The target is a bacterial beta-hydroxyacyl-ACP dehydratase.

Target sequence: MRYLLVDRVTGWEAGRFMEGVKNVTLSEDFLEHHFPRFPVMPGSLLVEALAQLAGWLEGAGTGFKSWLLLERVRSVKYYGFALPGDQVALRVEAAGEEEGLRLFKGVAAVEGKRRAVADFAARAVALADYEDPEEQRARFRVLRREAPFPEAMQ

Starting binder: GMSEEEILEYAEELARRAAEDLDKFPETFEELVEVLQENGASYEKKRKYLNIFQDLTEEFEEELKNQ

In silico complex, binder last:
């Protein structure tokens, strides 16, 4: 099952960091699998969202030649779940390399309070082996909208 | 049933408990969900108090790390 877990890219600097957003709605398919009495976005998907954001950082920074795949989670701490109606702020920051893997520190937060903090390692791959680079480039342009309401930019 | 003030006080108690052992956070989260449901809370009320609980858990855990 494939989820698209990054809805917007709100800031980035190649080789350093990327920030983004995941909006959690009541219609998300992953909500139905965890609490029949109250739907939540599970912590493991918060980490997956951070890994996807690192992939976007790598793709954007390399002209969509390279991508990152999550290899392992080195540590994770969960402070809670993301709930339907939440906007999750995502940030990943490059933290070096170890044993040929790219290291990242990731944070998922809601209204300034952390829900998950993860240190993870990812493997660089050729993007073309997994996706059409032109399609990923086009998707990135959509994710990088300046503001939610462009006519109200200031 | 419990008043909103009593629910908030209970949520704070649960957040202090969760902050001492985050591995048990899902259990304390479910305890609060059950109390909210037994008191007829709307979805929006449940979301409100659950987010307060999670915010307090993060705050209290940070306080404990600074001791």
């Amino acid at each position: 099952m494939r989820y698209l877990l990054v809805d917007r890219v709100t800031g980035w600097e190649a080789g350093r960091f990327m920030e983004g957003v995941k909006n959690v709605t009541l219609s998300e398919d992953f909500l139905e699998h965890h609490f029949p009495r109250f739907p939540v976005m599970p912590g493991s998907l918060l980490v997956e969202a951070l890994a996807q954001l690192a992939g976007w950082l790598e793709g954007a920074g390399t002209g969509f030649k390279s991508w990152l795949l999550l290899e392992r989670v080195r540590s994770v701490k969960y402070y809670g779940f993301a709930l339907p109606g939440d906007q999750v702020a995502l940030r990943v920051e490059a933290a070096g390399e170890e044993e040929g893997l790219r290291l990242f520190k990731g944070v998922a937060a809601v209204e300034g309070k952390r829900r998950a903090v993860a240190d993870f390692a990812a493997r660089a791959v050729a993007l073309a082996d997994y996706e059409d680079p032109e399609e990923q480039r086009a998707r990135f342009r959509v994710l990088r909208r300046e503001a939610p309401f462009p006519e109200a930019m200031q | 049933g419990m008043s909103e003030e009593e629910i908030l006080e209970y949520a704070e108690e649960l957040a202090r408990r969760a902050a001492e052992d985050l591995d048990k956070f899902p259990e304390t989260f479910e305890e609060l969900v059950e109390v909210l449901q037994e008191n007829g809370a709307s979805y929006e009320k449940k979301r409100k108090y659950l987010n307060i609980f999670q915010d307090l858990t993060e705050e209290f855990e940070e306080e404990l790390k600074n001791q």

All structures and binding outcomes here are computed predictions, with no experimental measurements behind them.

## Round 1: F25H

In the binder's second helix, F25 rested against the target's Y79, G80 and F81. With histidine in its place, predicted binding was essentially unchanged, and the starting design remained the incumbent, the best design so far.

H25 packed against target residues 78 to 80 and hydrogen-bonded to the backbone of Y79 and G80. Those bonds may only have repaid the cost of taking a polar ring out of water.

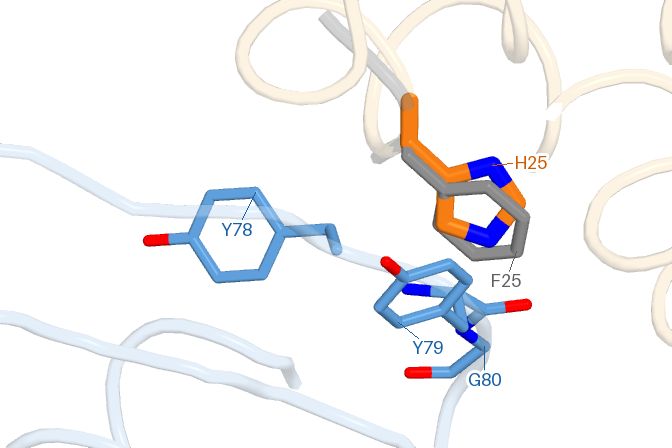
F25H beside target Y78, Y79 and G80, with the old binder laid onto the new pose; old side chains are gray, new ones orange and target residues blue. The close-ups each come from a single predicted structure, whose polar contacts are dashed; the text counts only contacts that most of the models share.

## Round 2: F29W, N51Y, Q54L

Binder F29, also in helix 2, touched the target's hydrophobic V40, F81 and L83. In helix 3, N51 hydrogen-bonded to target D86 and R115, while Q54 lay against G80 and R115 and bonded to the backbone of F81.

The triple change was predicted to weaken binding severely. No reliable pose emerged, so crowding by the larger rings and the loss of Q54's bond are only possible explanations.

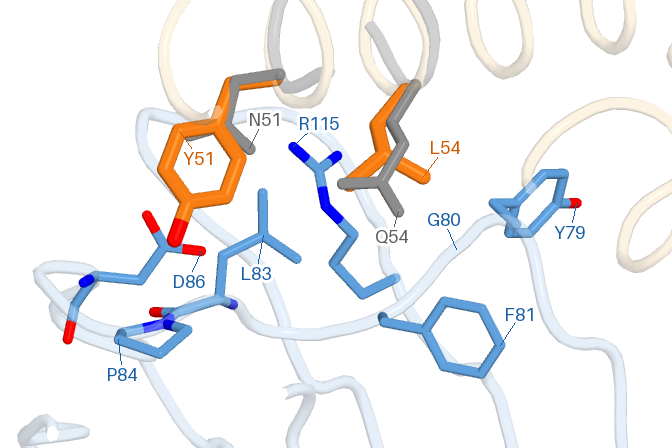
Q54L and N51Y laid onto the earlier design's pose, near target F81, D86 and R115.

## Round 3: F29R, N51H, E62R

This round changed F29 on its hydrophobic patch, N51 with its two polar partners, and E62, which formed a salt bridge with target R114. The predicted effect was strongly negative.

The variant could not be placed with confidence. One arginine would have brought charge into a greasy patch and the other would have faced a like charge, so either could have hurt.

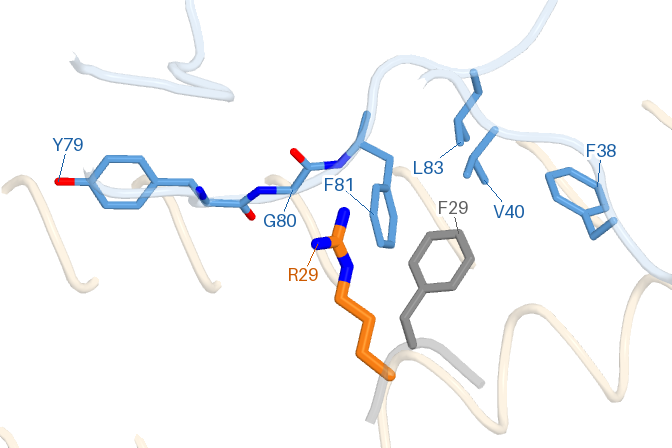
F29R laid onto the earlier design's pose, near target V40, F81 and L83.

## Round 4: F29L, E58Y

Leucine replaced the ring that met target V40, F81 and L83, and tyrosine replaced E58, which leaned on target Y79 and paired with R114.

Predicted binding was reduced, again without a dependable pose. A smaller hydrophobic side chain and a missing salt bridge are both plausible causes.

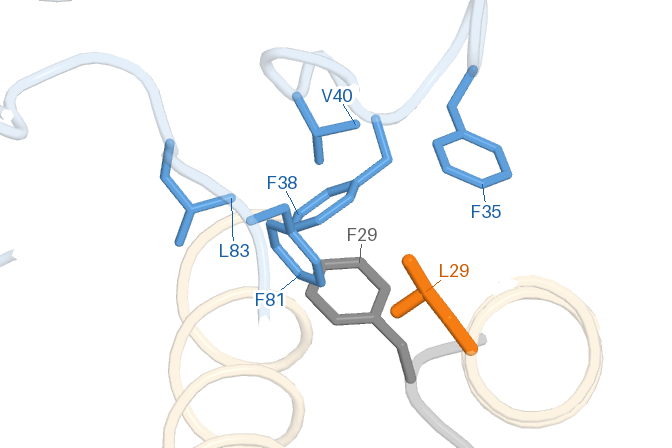
F29L with target F35, F38, V40, F81 and L83.

## Round 5: F25L

Leucine was tried alone in place of the phenylalanine lying over target Y79, G80 and F81. The variant was predicted to bind much more tightly and became the incumbent.

L25 covered target Y78, Y79 and G80, as histidine had, but without hydrogen bonds. The contacts alone do not explain so large a gain. Perhaps a compact nonpolar side chain sits more comfortably against this strand than either ring.

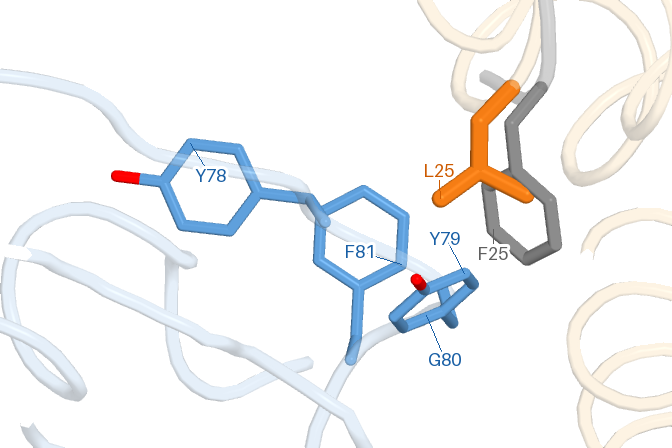
F25L with target Y78, Y79, G80 and F81.

## Round 6: F29M, E30A, E58P

In the new incumbent, F29 reached target F35, F38, V40, F81 and L83. E30 only grazed F35, and E58 still met Y79 and R114. Changing all three was expected to reduce affinity sharply.

M29 kept just F35 and F81, A30 had no lasting contact, and P58 touched Y79 but lost the salt bridge. Proline also tends to disrupt helices, so the damage may have had several sources.

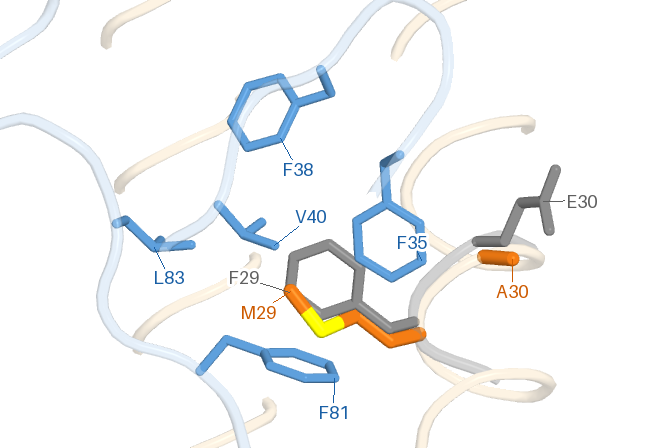
F29M and E30A near target F35, F38, V40, F81 and L83.

## Round 7: L22Q, E62D

Binder L22, in helix 2, packed against target K77 and Y79, and E62 paired with R114. With glutamine and aspartate there, the design was predicted to bind far more weakly.

Yet Q22 hydrogen-bonded to the backbone of target V76 and Y78, and D62 preserved the salt bridge. Q22 did give up the Y79 contact, but these details do not account for such a drop.

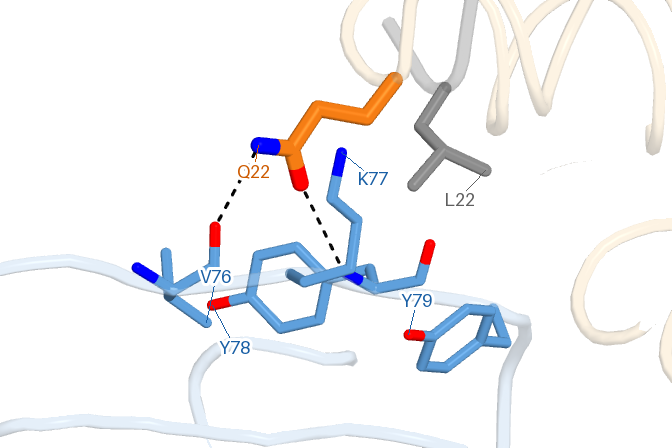
L22Q with target V76, K77, Y78 and Y79.

## Round 8: L22Q, E31M, E61S

The change at L22, next to target K77 and Y79, returned with different partners. E31 had no stable target contact, while E61 formed a salt bridge with K77 and both packed against and hydrogen-bonded to Y79. Predicted binding was improved, and all three changes entered the incumbent.

Q22 made the same backbone bonds as in round 7, so those bonds alone did not decide the outcome. M31 stayed off the target, and S61 merely touched Y79. Elsewhere, binder L25, P26 and V33 gained contacts with target F81, F35 and R37, respectively. Helix 2 may have settled more closely, though no single change can take the credit.

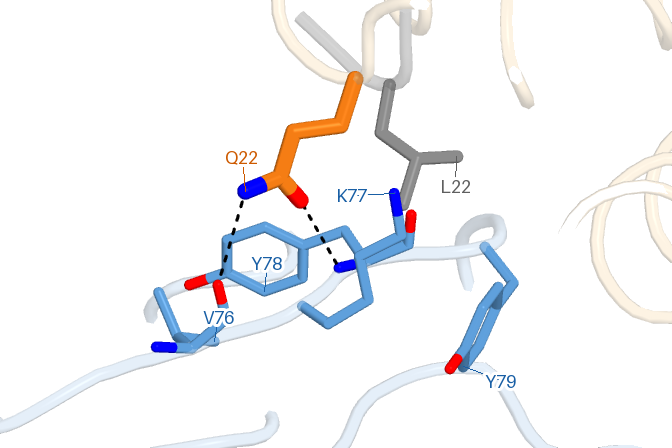
L22Q alongside the target's V76, K77, Y78 and Y79.

## Round 9: N51Q, T57L

Two helix 3 residues grew larger: N51, now hydrogen-bonded to target R115, and T57, which touched Y79. The predicted effect was negative.

Q51 traded R115 for a bond to D86 and contact with L83. L57 stayed on Y79, but binder L25 lost its hold there, suggesting that the added bulk may have disturbed the packing around that tyrosine.

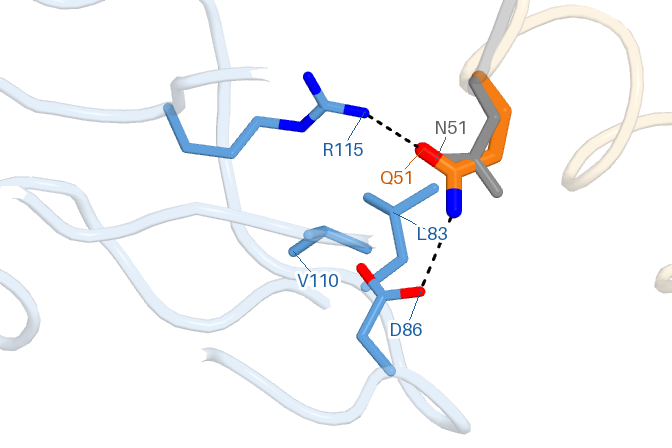
N51Q with target L83, D86, V110 and R115.

## Round 10: Q37N, K46N, Q54E

Binder Q37 brushed target R37, K46 lay against F38, and Q54 contacted G80, F81 and R115 while bonding to the F81 backbone. Together, the replacements were predicted to weaken binding greatly.

There was no trustworthy pose to inspect. Glutamate lacks glutamine's hydrogen-bond donor and is costly to bury, which makes Q54E a suspect, although the shorter N46 might also have left F38 less covered.

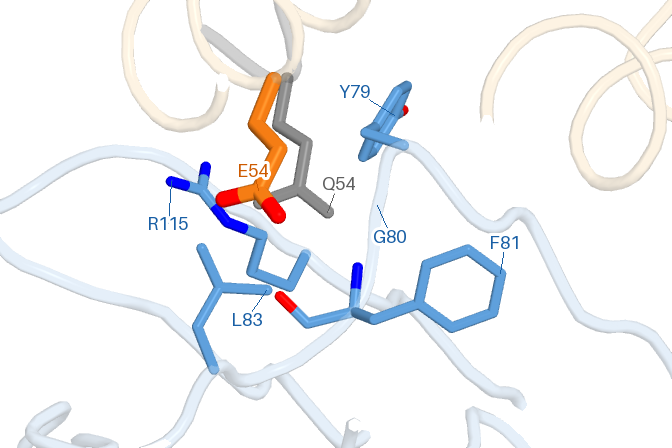
Q54E laid onto the earlier design's pose, near target G80, F81 and R115.

## Round 11: E30Q, V33S, Y43L

These changes bordered one target loop. E30 packed on its F35, V33 on R37 and F38, and Y43 on F38, with a hydrogen bond to the backbone of target P84 as well. The variant was predicted to bind more weakly.

Q30 held on to F35 and L43 to F38, but the P84 bond disappeared and S33 scarcely reached the loop. Losing valine's nonpolar surface is one plausible cause.

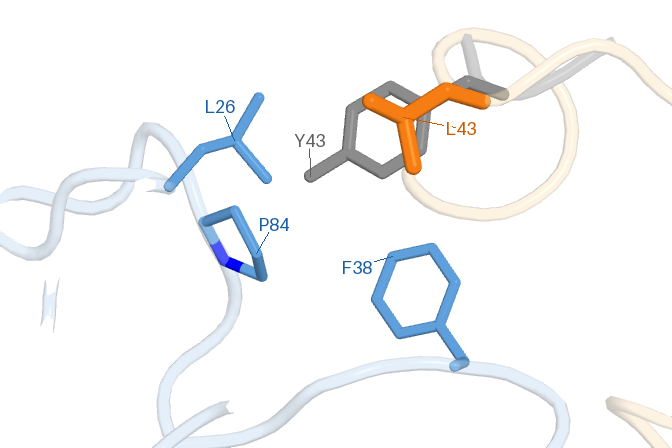
Y43L with target L26, F38 and P84.

## Round 12: F29I

Isoleucine alone replaced F29, which in this incumbent touched target F35, V40, F81 and L83. Predicted binding was greatly reduced.

I29 reached only F81, and the nearby binder V33 slipped off target R37. A short, branched side chain apparently could not span the patch as the ring did.

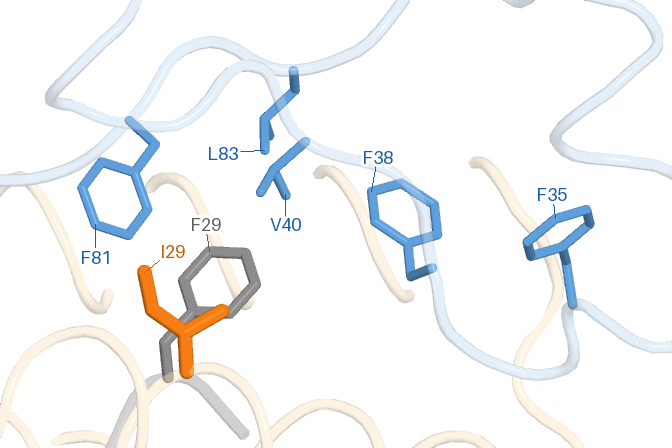
F29I with target F35, F38, V40, F81 and L83.

## Round 13: F29L

Leucine, this time unaccompanied, took the same spot among target F35, V40, F81 and L83. It was expected to reduce affinity by a wide margin.

L29 retained F35 and F81 but missed V40 and L83, just as methionine had. Taken with round 12, this suggests that hydrophobicity is not enough here, and that phenylalanine's size and flat shape matter.

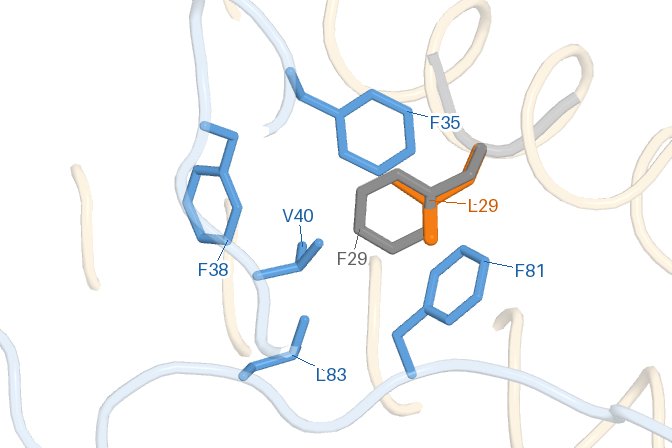
F29L among the target's F35, F38, V40, F81 and L83.

## Round 14: L25N, E34Q, Q37F

Binder L25 covered target Y78 through F81. Further along helix 2, E34 formed a salt bridge with target R37, which binder Q37 touched lightly. The three changes had a large negative predicted effect.

N25 bonded to the Y79 backbone but lost leucine's packing. Q34 hydrogen-bonded to target R37, and F37 rested against it. The stripped nonpolar contact at position 25 seems the likeliest cause, though it was not tested alone.

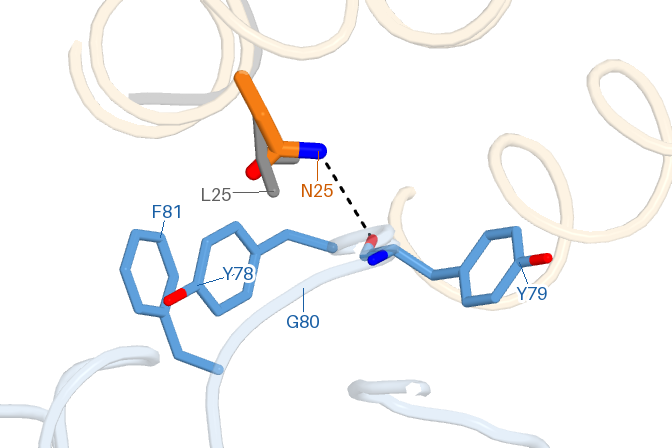
L25N with target Y78, Y79, G80 and F81.

## Round 15: L50M, Q54I, D55L

In helix 3, L50 touched target F38, Q54 made its bond to the F81 backbone, and D55 lay against K113 and paired with R115. With all three replaced, the binder was predicted to bind much more weakly.

Its placement was uncertain. Isoleucine and leucine side chains can form neither hydrogen bonds nor salt bridges, so this polar stretch of the target probably lost useful partners.

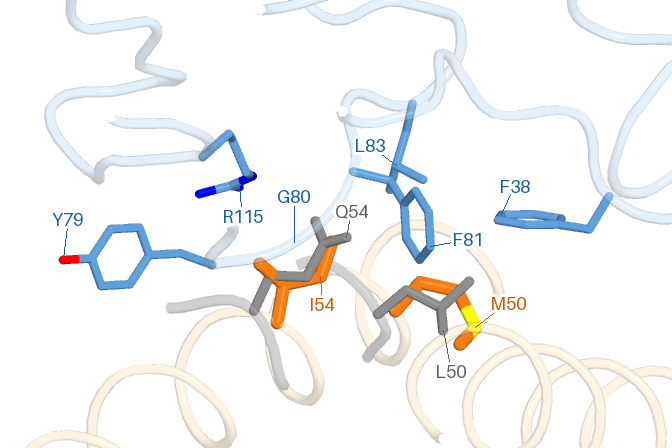
Q54I and L50M laid onto the earlier design's pose, near target F38, F81 and R115.

## Round 16: E62D, K65D

Near the binder's C terminus, E62 paired with target R114, and K65 sat close to that same positive charge. Making both aspartate was expected to enhance affinity, and this variant became the incumbent.

D62 kept the R114 salt bridge, and D65 formed one with target K77. Binder S61 also gained a hydrogen bond to K77, and E58 one to the R114 backbone, although E59 lost its pairing with K113. Turning repulsion into attraction at position 65 is the natural reading, but the two changes were not separated.

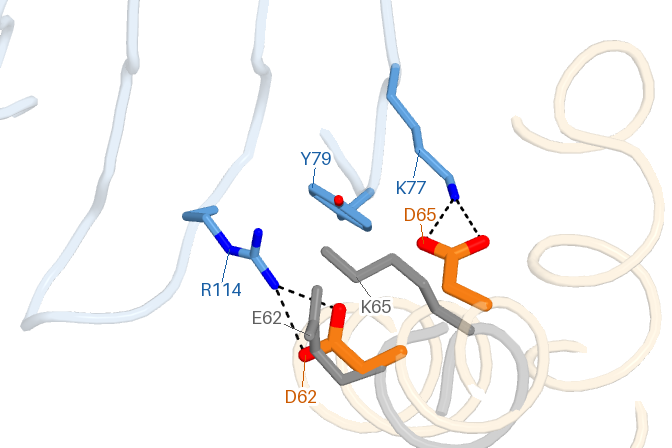
E62D and K65D with target K77, Y79 and R114.

## Round 17: E30L, Y43I, Q54L

Aliphatic side chains replaced E30 on target F35, Y43 on F38 and the P84 backbone, and Q54 on G80, R115 and the F81 backbone. Predicted binding was sharply reduced.

L30 still touched F35, but I43 made no consistent contact. L54 kept G80 and R115 and picked up L83, yet lost the backbone bond. Every variant that replaced Q54 had fared badly, hinting that this bond matters, though each carried other changes too.

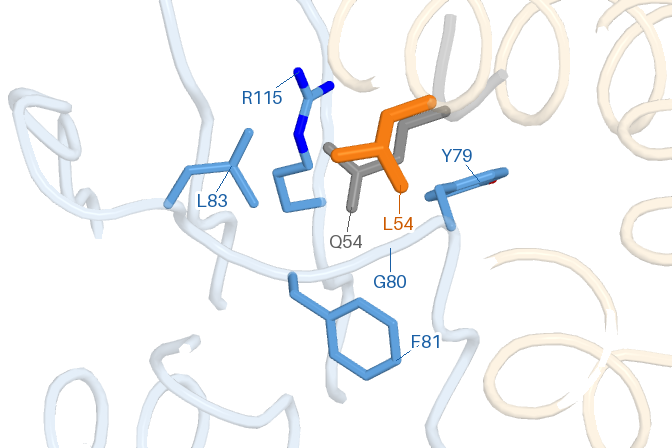
Q54L with target Y79, G80, F81, L83 and R115.

## Round 18: E34Q

This change removed the charge from E34, the salt-bridge partner of target R37. Predicted binding was about the same, and the incumbent stayed.

Q34 hydrogen-bonded to the arginine instead, which apparently sufficed. That points to L25N or Q37F as the main source of the loss in round 14.

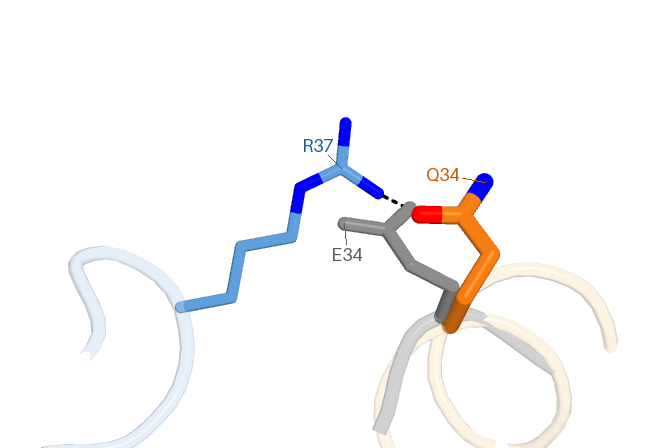
E34Q with target R37.

## Round 19: Y43T

Threonine replaced the tyrosine that packed on target F38 and bonded to the P84 backbone. The predicted effect was neutral, so the change was not kept.

T43 made only glancing contact with F38 and no bond to P84. The tyrosine's contacts therefore seem dispensable, and their loss alone is unlikely to explain rounds 11 and 17.

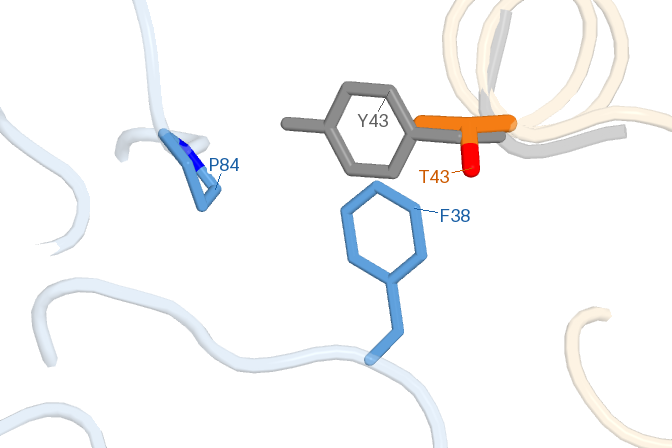
Y43T with target F38 and P84.

## What the target wants

The best design came from round 16 and carried L22Q, F25L, E31M, E61S, E62D and K65D. It had a confidently modelled interface and was predicted to bind far more tightly than the starting binder.

Final binder: GMSEEEILEYAEELARRAAEDQDKLPETFEMLVEVLQENGASYEKKRKYLNIFQDLTEEFSDELDNQ

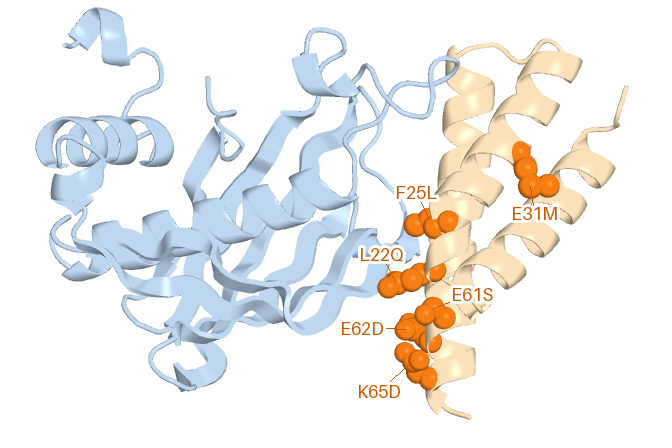
The final complex, with the target pale blue, the binder pale orange and side chains that differ from the start as orange spheres.

The predictions favor a hydrophobic center on helix 2, with leucine at binder position 25 against target Y78 through F81, and phenylalanine at 29 spanning F35, F38, V40, F81 and L83. These preferences have the firmest support, because single changes tested them.

Around that center, the predictions favor glutamines at binder positions 22 and 54 that bond to the target's backbone, and acidic residues at 55, 58, 62 and 65 facing target R115, R114 and K77. This evidence is softer, since it comes from combined changes. Position 34 tolerated glutamine and position 43 threonine.

The models argue against aliphatic replacements for F29 and a return to a ring at 25. More tentatively, they also disfavor positive charges near target K77 and R114, proline within helix 3, and trading that helix's polar contacts for hydrophobic bulk.